The site on this LuxR C-terminal-related transcriptional regulator, from Neptuniibacter sp., poses a problem of mixed chemistry. Greasy side chains such as valine, leucine and isoleucine lie among glutamate, glutamine and arginine on a largely helical surface. A binder must cover the former without stranding the polar groups of the latter. Every structure and outcome here is a computed prediction, untested by experiment.

The target sequence is MPSKKVDQLTERQKTVLEGIVQGKSFYVIGCDLGISEAGVRDHMDRIYKRIGVNNRTAAAVAYLKHLNPGMKTRAIGM

The starting binder, a nanobody, is QVQLAESGGGLVQPGGSLRLSCSASGGTDSILQSGWYRQAPGKQRELVASIIVGLGGKTNYADSVKGRFTISRDNVEKRVYLEMNNLKPEDTAVYYCNALTSRGQYWGQGTQVTVSS

Predicted complex (target, then binder):
């Protein structure tokens, strides 16, 4: 399950996902981390491969489930 | 750390309405998801409704409250609301506000909702 693979992410990558959940753009996340928007996109590509998802919404939902394992997947509609 | 305070509970007749409010303070920029849970006597705590801060503010509801309850969030004031309509005796419970952060979950002290004739 992607949510169980979140532990394999770096702290920087988890911070990127946190920003996505908060509704931040790649530009804003890059500003927060001191890296370019392209750098954020590169992080997202690596996150996708590592946890086995193919879009930012799925990655963000996996992160939320990782933080709260009791969260119901069907109820979030994702 | 994040501190949560609920308000708006009380006694109401079946078919009535209540609006619960949850204020947050401390570390509130770290909140990723907000929610309302409830616990009736002799039952386990259950999710009532949740709302994600981002991702378009996607919401989730327990089947038992769909169409009757509405969760919303004021991102400016960091307040979360639960509008409860057409209340039923089985909605009687202590309602808890919840905030999910990267460091864990935070809970309010709870507010009693009693639906009785």
């Amino acid at each position: 399950m992607p949510s169980k693979k979140v532990d394999q992410l770096t702290e920087r990558q988890k911070t990127v996902l946190e920003g996505i959940v908060q509704g931040k753009s790649f530009y804003v996340i890059g500003c927060d981390l001191g890296i370019s928007e392209a750098g954020v996109r590169d992080h997202m590509d690596r996150i996708y491969k590592r946890i086995g998802v193919n879009n930012r919404t799925a990655a963000a939902v996996a992160y939320l489930k990782h933080l709260n394992p009791g969260m119901k997947t069907r109820a979030i509609g994702m | 750390q994040v501190q949560l305070a609920e308000s708006g509970g009380g006694l109401v007749q079946p078919g009535g309405s209540l609006r619960l409010s949850c204020s947050a303070s401390g570390g509130t920029d770290s909140i990723l998801q907000s929610g309302w849970y409830r616990q009736a006597p002799g039952k386990q705590r259950e999710l009532v409704a949740s709302i994600i801060v981002g991702l378009g503010g996607k919401t989730n509801y327990a089947d038992s409250v769909k169409g009757r309850f509405t969760i919303s969030r004021d991102n400016v004031e960091k307040r979360v609301y639960l509008e409860m309509n057409n209340l039923k005796p089985e909605d009687t419970a202590v309602y808890y506000c919840n905030a999910l952060t990267s460091r864990g979950q935070y809970w309010g002290q709870g507010t009693q909702v009693t639906v009785s004739s």

Numbering runs sequentially along each chain, without an antibody scheme. Substitutions are always in the binder, and the residues they touch belong to the target. Each variant is made from, and compared with, the best design so far, called the template.

We begin with glycine 54 to valine, in CDR2, where the glycine forms a backbone-to-backbone hydrogen bond with the target's Val21. Applied to this binder, the substitution yields a far looser predicted complex. No reliable binding arrangement emerges. A backbone bond requires close approach, which a branched side chain probably obstructs.

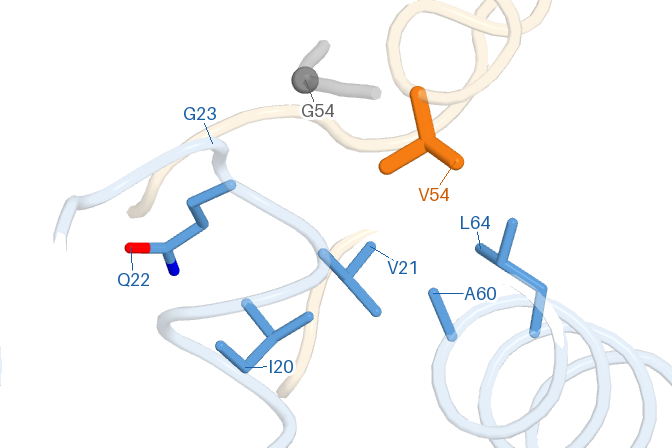
Glycine 54 to valine near the target's Val21, Gln22 and Gly23, with old side chains gray, new ones orange and target residues blue. These views use one predicted model apiece and draw its polar contacts as dashes; a bond that most other predictions lack is treated as absent in the text.

The next variant combines aspartate 29 to glutamate, leucine 55 to threonine and serine 102 to lysine. In CDR1, Asp29 has a backbone hydrogen bond to the target's Gln22; Leu55 in CDR2 rests on Ala60; Ser102 in CDR3 grazes Glu18, Tyr63 and Leu67. In the model, the set appears to compromise binding severely. The binder's placement becomes uncertain. Lost hydrophobic surface at 55 is one possible cause among several.

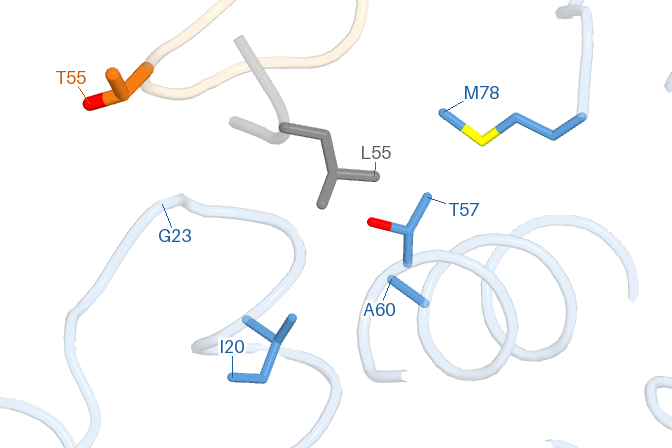
Leucine 55 to threonine, overlaid on the earlier pose, near the target's Thr57 and Ala60.

Consider glutamine 33 to isoleucine with leucine 100 to phenylalanine. The CDR1 glutamine brushes the target's Leu64 and Met71, while the CDR3 leucine lies against Leu67 and Asn68. The pair leaves the predicted hold much looser than the template's. No dependable complex is found, perhaps because the ring is too bulky, though either change could be responsible.

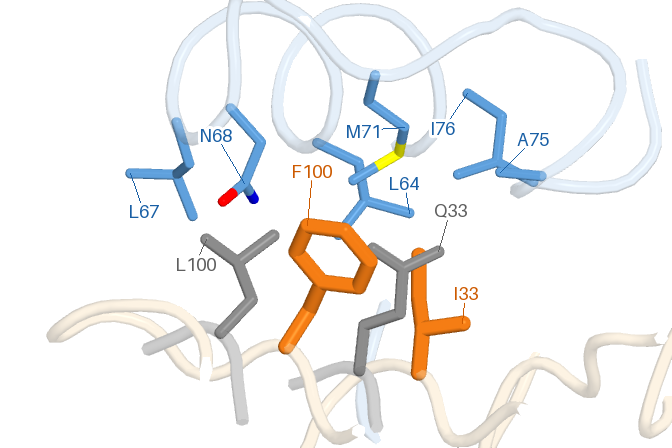
Leucine 100 to phenylalanine and glutamine 33 to isoleucine beside the target's Leu64, Leu67, Asn68 and Met71.

Now take serine 30 to aspartate, threonine 101 to proline and serine 102 to asparagine. The old residues make only glancing contact: Ser30 with the target's Gln22, Thr101 with Leu67, and Ser102 with Glu18, Tyr63 and Leu67. Together the substitutions yield a far weaker predicted binder, with no trustworthy pose. Proline may distort CDR3, or the aspartate may be repelled by the target's Glu18.

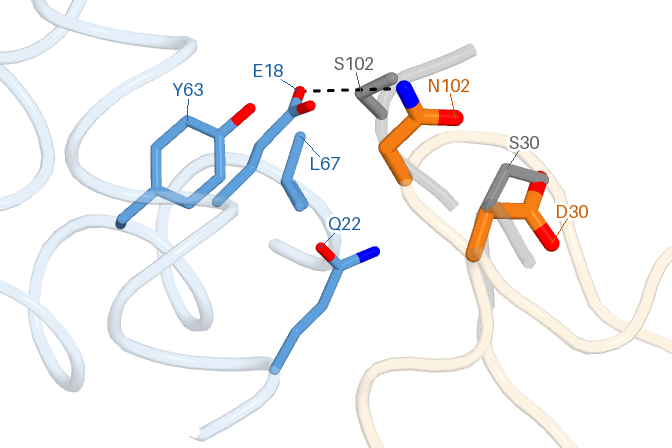
Serine 102 to asparagine and serine 30 to aspartate near the target's Glu18, Gln22, Tyr63 and Leu67.

Serine 102 to glycine comes with glutamine 105 to asparagine, shortening a CDR3 side chain that hydrogen-bonds to the target's Asn68. In the calculation, the pair appears to boost binding, and it becomes the template. Gly102 keeps the serine's light contacts, Asn105 only skims the target's Met71, and the binder's Ile31 gains a backbone hydrogen bond to Gln22. Smaller residues in CDR3 may let CDR1 settle better.

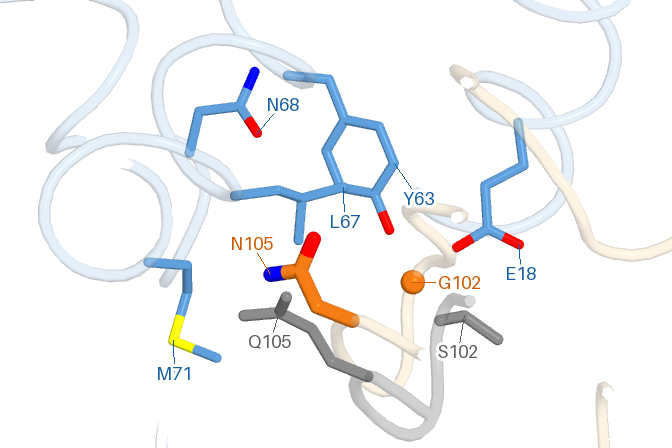
Serine 102 to glycine and glutamine 105 to asparagine near the target's Tyr63, Leu67, Asn68 and Met71.

Leucine 55 to phenylalanine and leucine 100 to histidine put rings where the leucines meet the target's Ala60 and Leu67, respectively. They leave the modelled grip far looser, and the binder has no settled position. Both variants with a ring at 100 fare badly, which suggests a preference for leucine, although neither isolates that position.

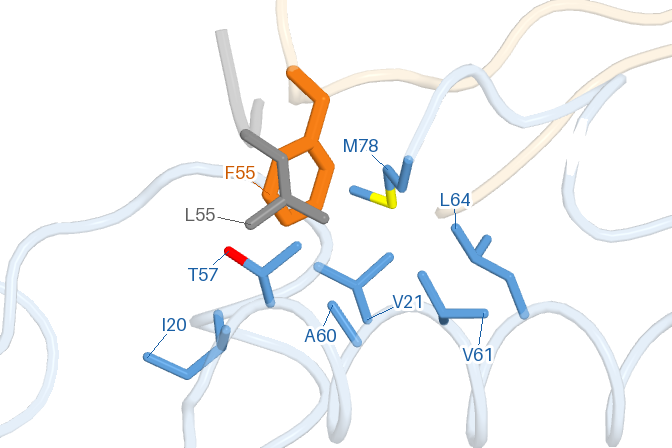
Leucine 55 to phenylalanine among the target's Val21, Ala60 and Leu64.

In CDR1 we try serine 30 to histidine, isoleucine 31 to histidine and glutamine 33 to tyrosine. In this template Ser30 grazes the target's Gln22, Ile31 has its backbone bond to Gln22, and Gln33 hydrogen-bonds to Asn68. The result is a much looser binder by prediction. His30 leans on Gln22 and Tyr33 reaches Met71, Ala75 and Ile76, with further contacts appearing elsewhere. However, the binder's Asp29 and His31 lack the backbone bonds to Gln22, and the added packing apparently cannot compensate.

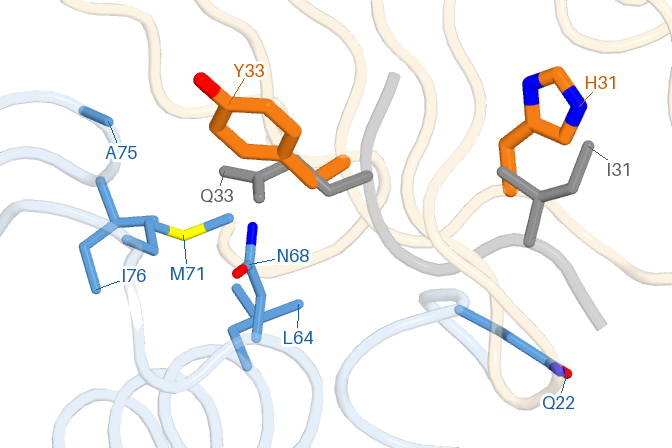
Glutamine 33 to tyrosine and isoleucine 31 to histidine with the target's Gln22, Asn68, Met71 and Ile76.

Serine 30 to proline alone alters that same light contact with the target's Gln22. As modelled, it appears to weaken binding. The proline does press against Gln22, but the binder's Asp29 and Ile31 lose their backbone bonds to that residue, and its Val53 loses contact too. Proline's restricted backbone probably bends the loop away from its bonding geometry.

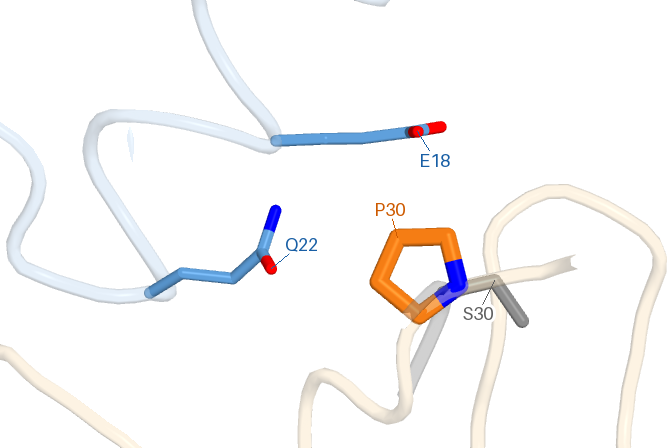
Serine 30 to proline near the target's Glu18 and Gln22.

Glycine 54 to leucine and glycine 102 to valine add side chains at the backbone bond to the target's Val21 and beside Glu18, Tyr63 and Leu67. The predicted hold is far looser, with no credible docking. Crowding at 54 would agree with the earlier valine result, though 102 may contribute.

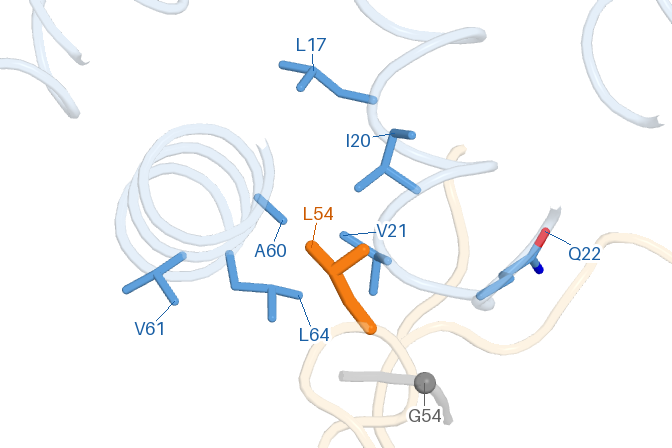
Glycine 54 to leucine, superimposed on the earlier pose, near the target's Ile20, Val21 and Ala60.

Next come serine 30 to glutamate, isoleucine 52 to valine and threonine 101 to isoleucine. Ile52, in CDR2, sits against the target's Leu64, while the others lightly touch Gln22 and Leu67. These yield a far poorer predicted binder whose position is unresolved. Valine may fall short of Leu64, but its effect cannot be separated from the rest.

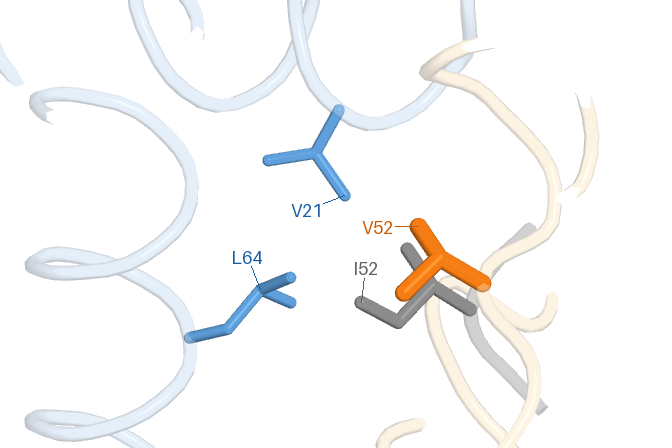
Isoleucine 52 to valine facing the target's Val21 and Leu64.

Valine 53 to glycine removes a CDR2 side chain that rests on the target's Gln22. In the model, it appears to compromise binding greatly. Gly53 only brushes Val21, Gln22 and Gly23, although the binder's Leu55 picks up Thr57. The valine likely both covers the glutamine and stiffens a loop in which glycine comes next.

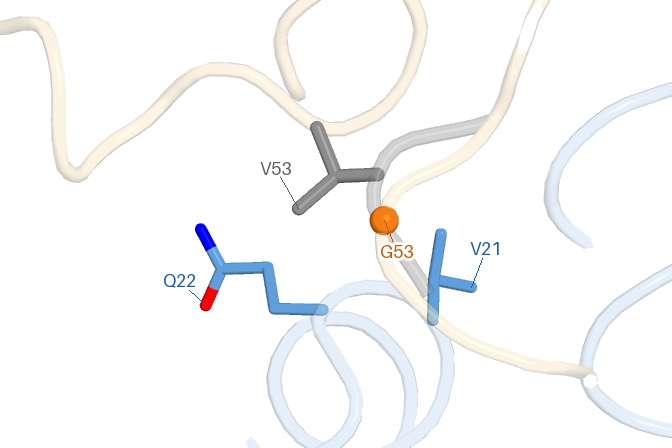
Valine 53 to glycine beside the target's Val21 and Gln22.

Now combine serine 30 to glycine, isoleucine 52 to phenylalanine and leucine 55 to phenylalanine, where the old residues meet the target's Gln22, Leu64 and Ala60, respectively. The set leaves the predicted hold tighter and is carried forward. The pose shifts: Phe52 contacts Leu64 and Ile76, Phe55 spans Ala60, Leu64 and Ile76, and Gly30 still grazes Gln22, while the binder's Leu100 leaves Leu67. The rings plausibly bridge a broader hydrophobic patch. Phe55 fared badly alongside His100, so its context evidently matters.

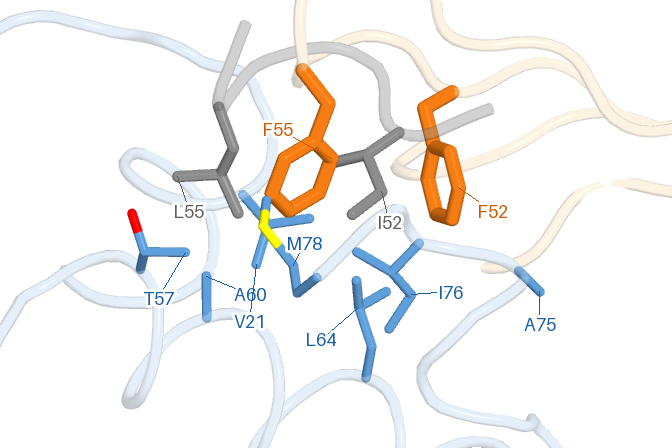
Leucine 55 to phenylalanine and isoleucine 52 to phenylalanine with the target's Ala60, Leu64 and Ile76.

Phenylalanine 55 to leucine reverses one of those changes, and is paired with lysine 58 to isoleucine in CDR2, where the lysine lies along the target's Ile76 and Gly77. This yields a much looser computed complex. Leu55 makes only faint contact with Val21, Leu64 and Ile76, as does Ile58 with Ala75, Ile76 and Gly77. Leucine may be too small for the shifted pose, though the isoleucine could share the blame.

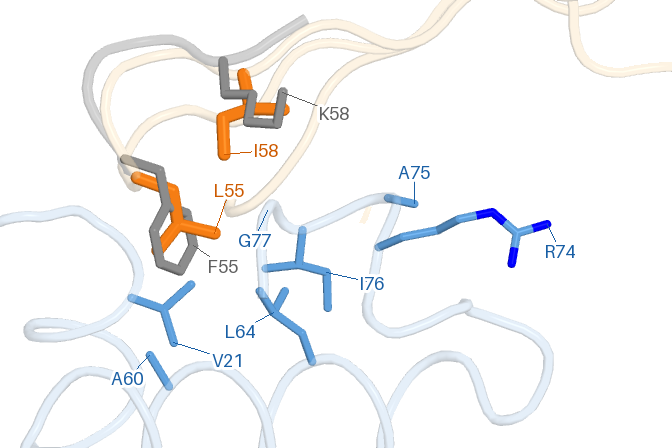
Phenylalanine 55 to leucine and lysine 58 to isoleucine near the target's Ala60, Leu64, Ile76 and Gly77.

Lysine 58 to valine, by itself, changes the same contact with the target's Ile76 and Gly77. In the calculation, it appears to boost binding, giving a new template. Val58 sits against Ile76, and the binder's Leu100 regains Leu67. A compact nonpolar group probably suits this neighbor better than a long, charged one.

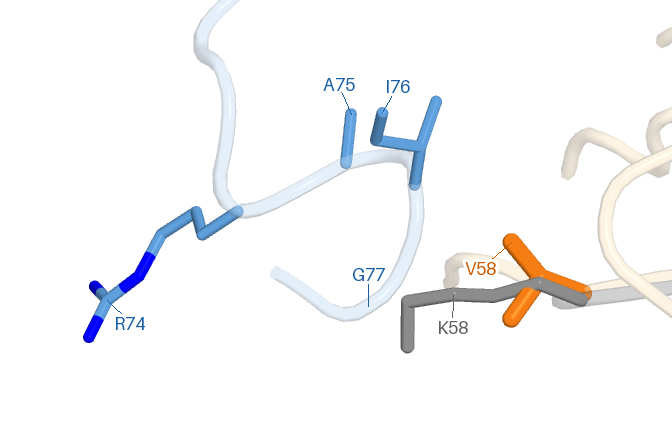
Lysine 58 to valine beside the target's Ala75, Ile76 and Gly77.

Phenylalanine 52 to tyrosine and valine 53 to threonine introduce hydroxyls where the binder meets the target's Leu64 and Ile76, and its Gln22. They leave the modelled hold looser. Tyr52 adds contact with Met71 and a hydrogen bond to the backbone of Lys72, and Thr53 stays on Gln22. Despite other new contacts, the binder's Val58 loses Ile76, and its framework Asn60 loses both packing and a hydrogen bond with Ala75. The new bond may come at the price of displacing this stretch of the target.

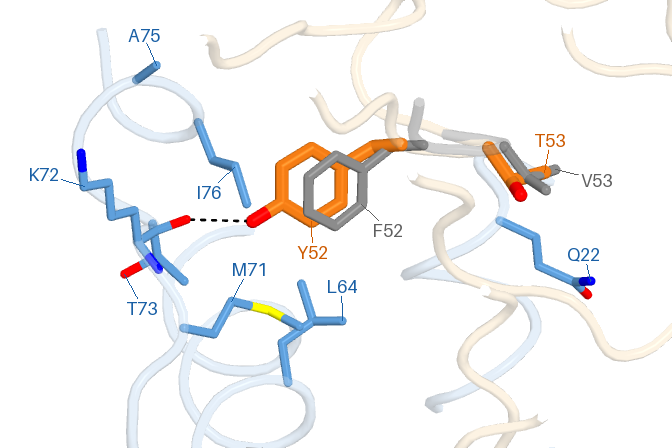
Phenylalanine 52 to tyrosine and valine 53 to threonine near the target's Gln22, Leu64, Lys72 and Ile76.

Take leucine 32 to threonine with threonine 101 to valine. The CDR1 leucine nestles among the target's Glu18, Val21, Gln22 and Tyr63, whereas Thr101 just reaches Leu67. The pair yields a far looser predicted binder with no well-defined pose. Shrinking the well-surrounded leucine is the likelier cause, though every variant altering 101 also fares badly.

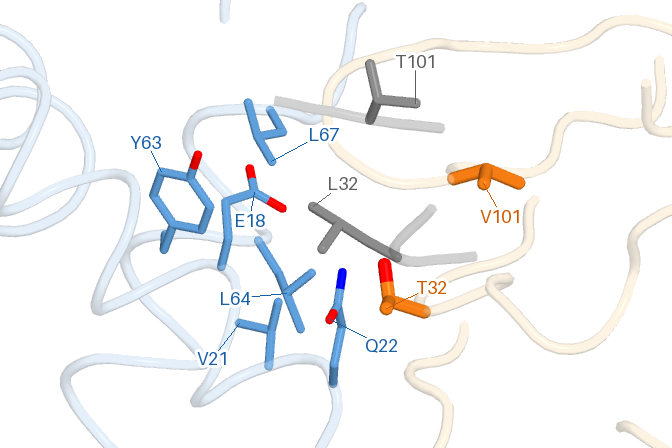
Leucine 32 to threonine and threonine 101 to valine near the target's Glu18, Val21, Tyr63 and Leu67.

Aspartate 29 to glutamine, glycine 54 to valine and threonine 101 to isoleucine are tried together. Asp29 has its backbone bond to the target's Gln22, Gly54 now only skirts Val21, Gln22 and Gly23, and Thr101 grazes Leu67. As modelled, binding appears to suffer severely. Val54 meets Val21, but the pose moves, Gln29 and Ile101 find no stable partner, and the binder's Ile31 and Val53 lose Gln22. The valine may be wedging the surfaces apart.

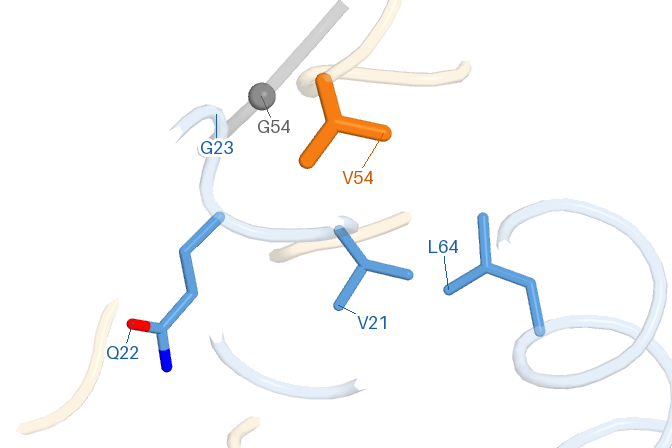
Glycine 54 to valine against the target's Val21, Gln22 and Gly23.

Glutamine 33 to methionine replaces a residue that has no persistent target contact in this template. It leaves the predicted hold looser. Met33 and the binder's Phe52 both engage the target's Met71, while its Phe55 loses Ala60. Reaching for Met71 may draw the rings away from a better position.

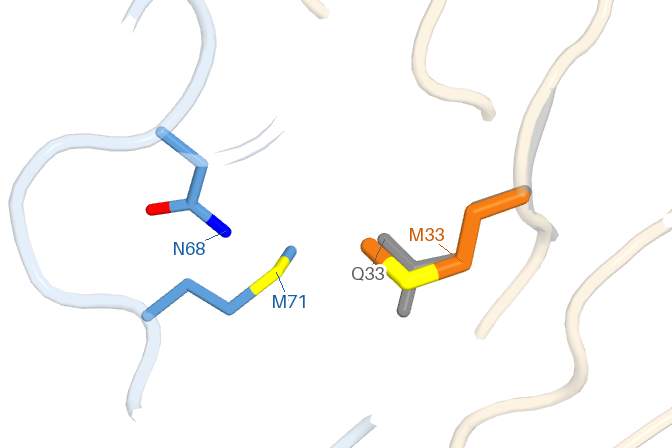
Glutamine 33 to methionine near the target's Asn68 and Met71.

Consider aspartate 29 to serine, glycine 30 to serine and phenylalanine 55 to asparagine. The first two lie by the target's Gln22, and the ring covers Ala60, Leu64 and Ile76. These yield a much weaker predicted binder. Both serines preserve the old contacts. Asn55 hydrogen-bonds to the backbone of Ile76 and Gly77 and touches Met78, while the binder's Val58 loses Ile76. Polar bonds seem a poor exchange for the ring's hydrophobic cover.

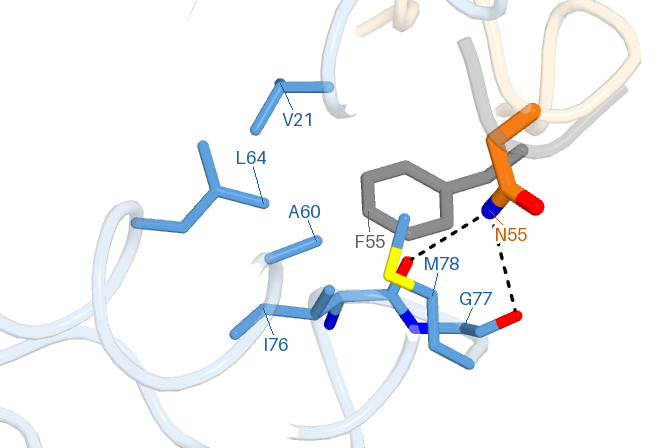
Phenylalanine 55 to asparagine near the target's Leu64, Ile76, Gly77 and Met78.

The best design overall is the template completed by lysine 58 to valine, which also carries Gly30, Phe52, Phe55, Gly102 and Asn105. It is predicted to bind far better than the starting nanobody, with a confidently modelled interface.

Its sequence is QVQLAESGGGLVQPGGSLRLSCSASGGTDGILQSGWYRQAPGKQRELVASIFVGFGGVTNYADSVKGRFTISRDNVEKRVYLEMNNLKPEDTAVYYCNALTGRGNYWGQGTQVTVSS

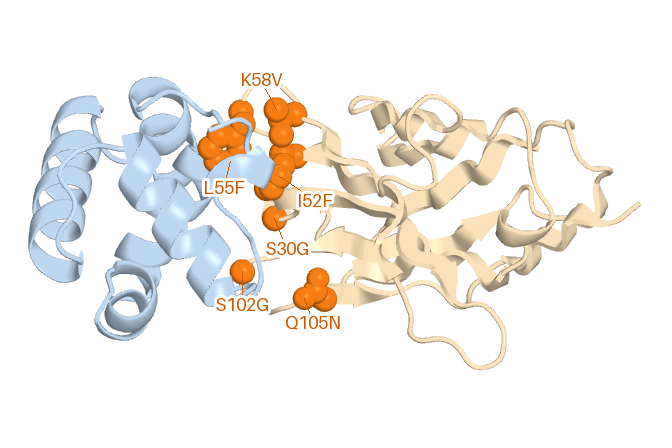
The whole final complex, with the target pale blue, the binder pale orange and side chains that differ from the start as orange spheres.

For this target, the predictions favor hydrophobic cover from CDR2: phenylalanines at 52 and 55 over the target's Ala60, Leu64 and Ile76, and a compact valine at 58 against Ile76. They favor holding the target's Gln22 through backbone hydrogen bonds from the binder's Asp29 and Ile31, with its Val53 alongside. The binder's Leu32 against Val21 and Tyr63, Leu100 against Leu67, and Asn60 against Ala75 complete the interface. Glycine is preferred at binder position 54 and suits 30 and 102, although the latter two arrive only with other changes. The predictions discourage proline at 30, removing the side chain at 53, polar replacements at 32, 52 or 55, and rings at 100, with the caution that only the first two are tested alone. They also discourage new contacts with the target's Met71 that cost established ones around Gln22, Ala60 or Ile76.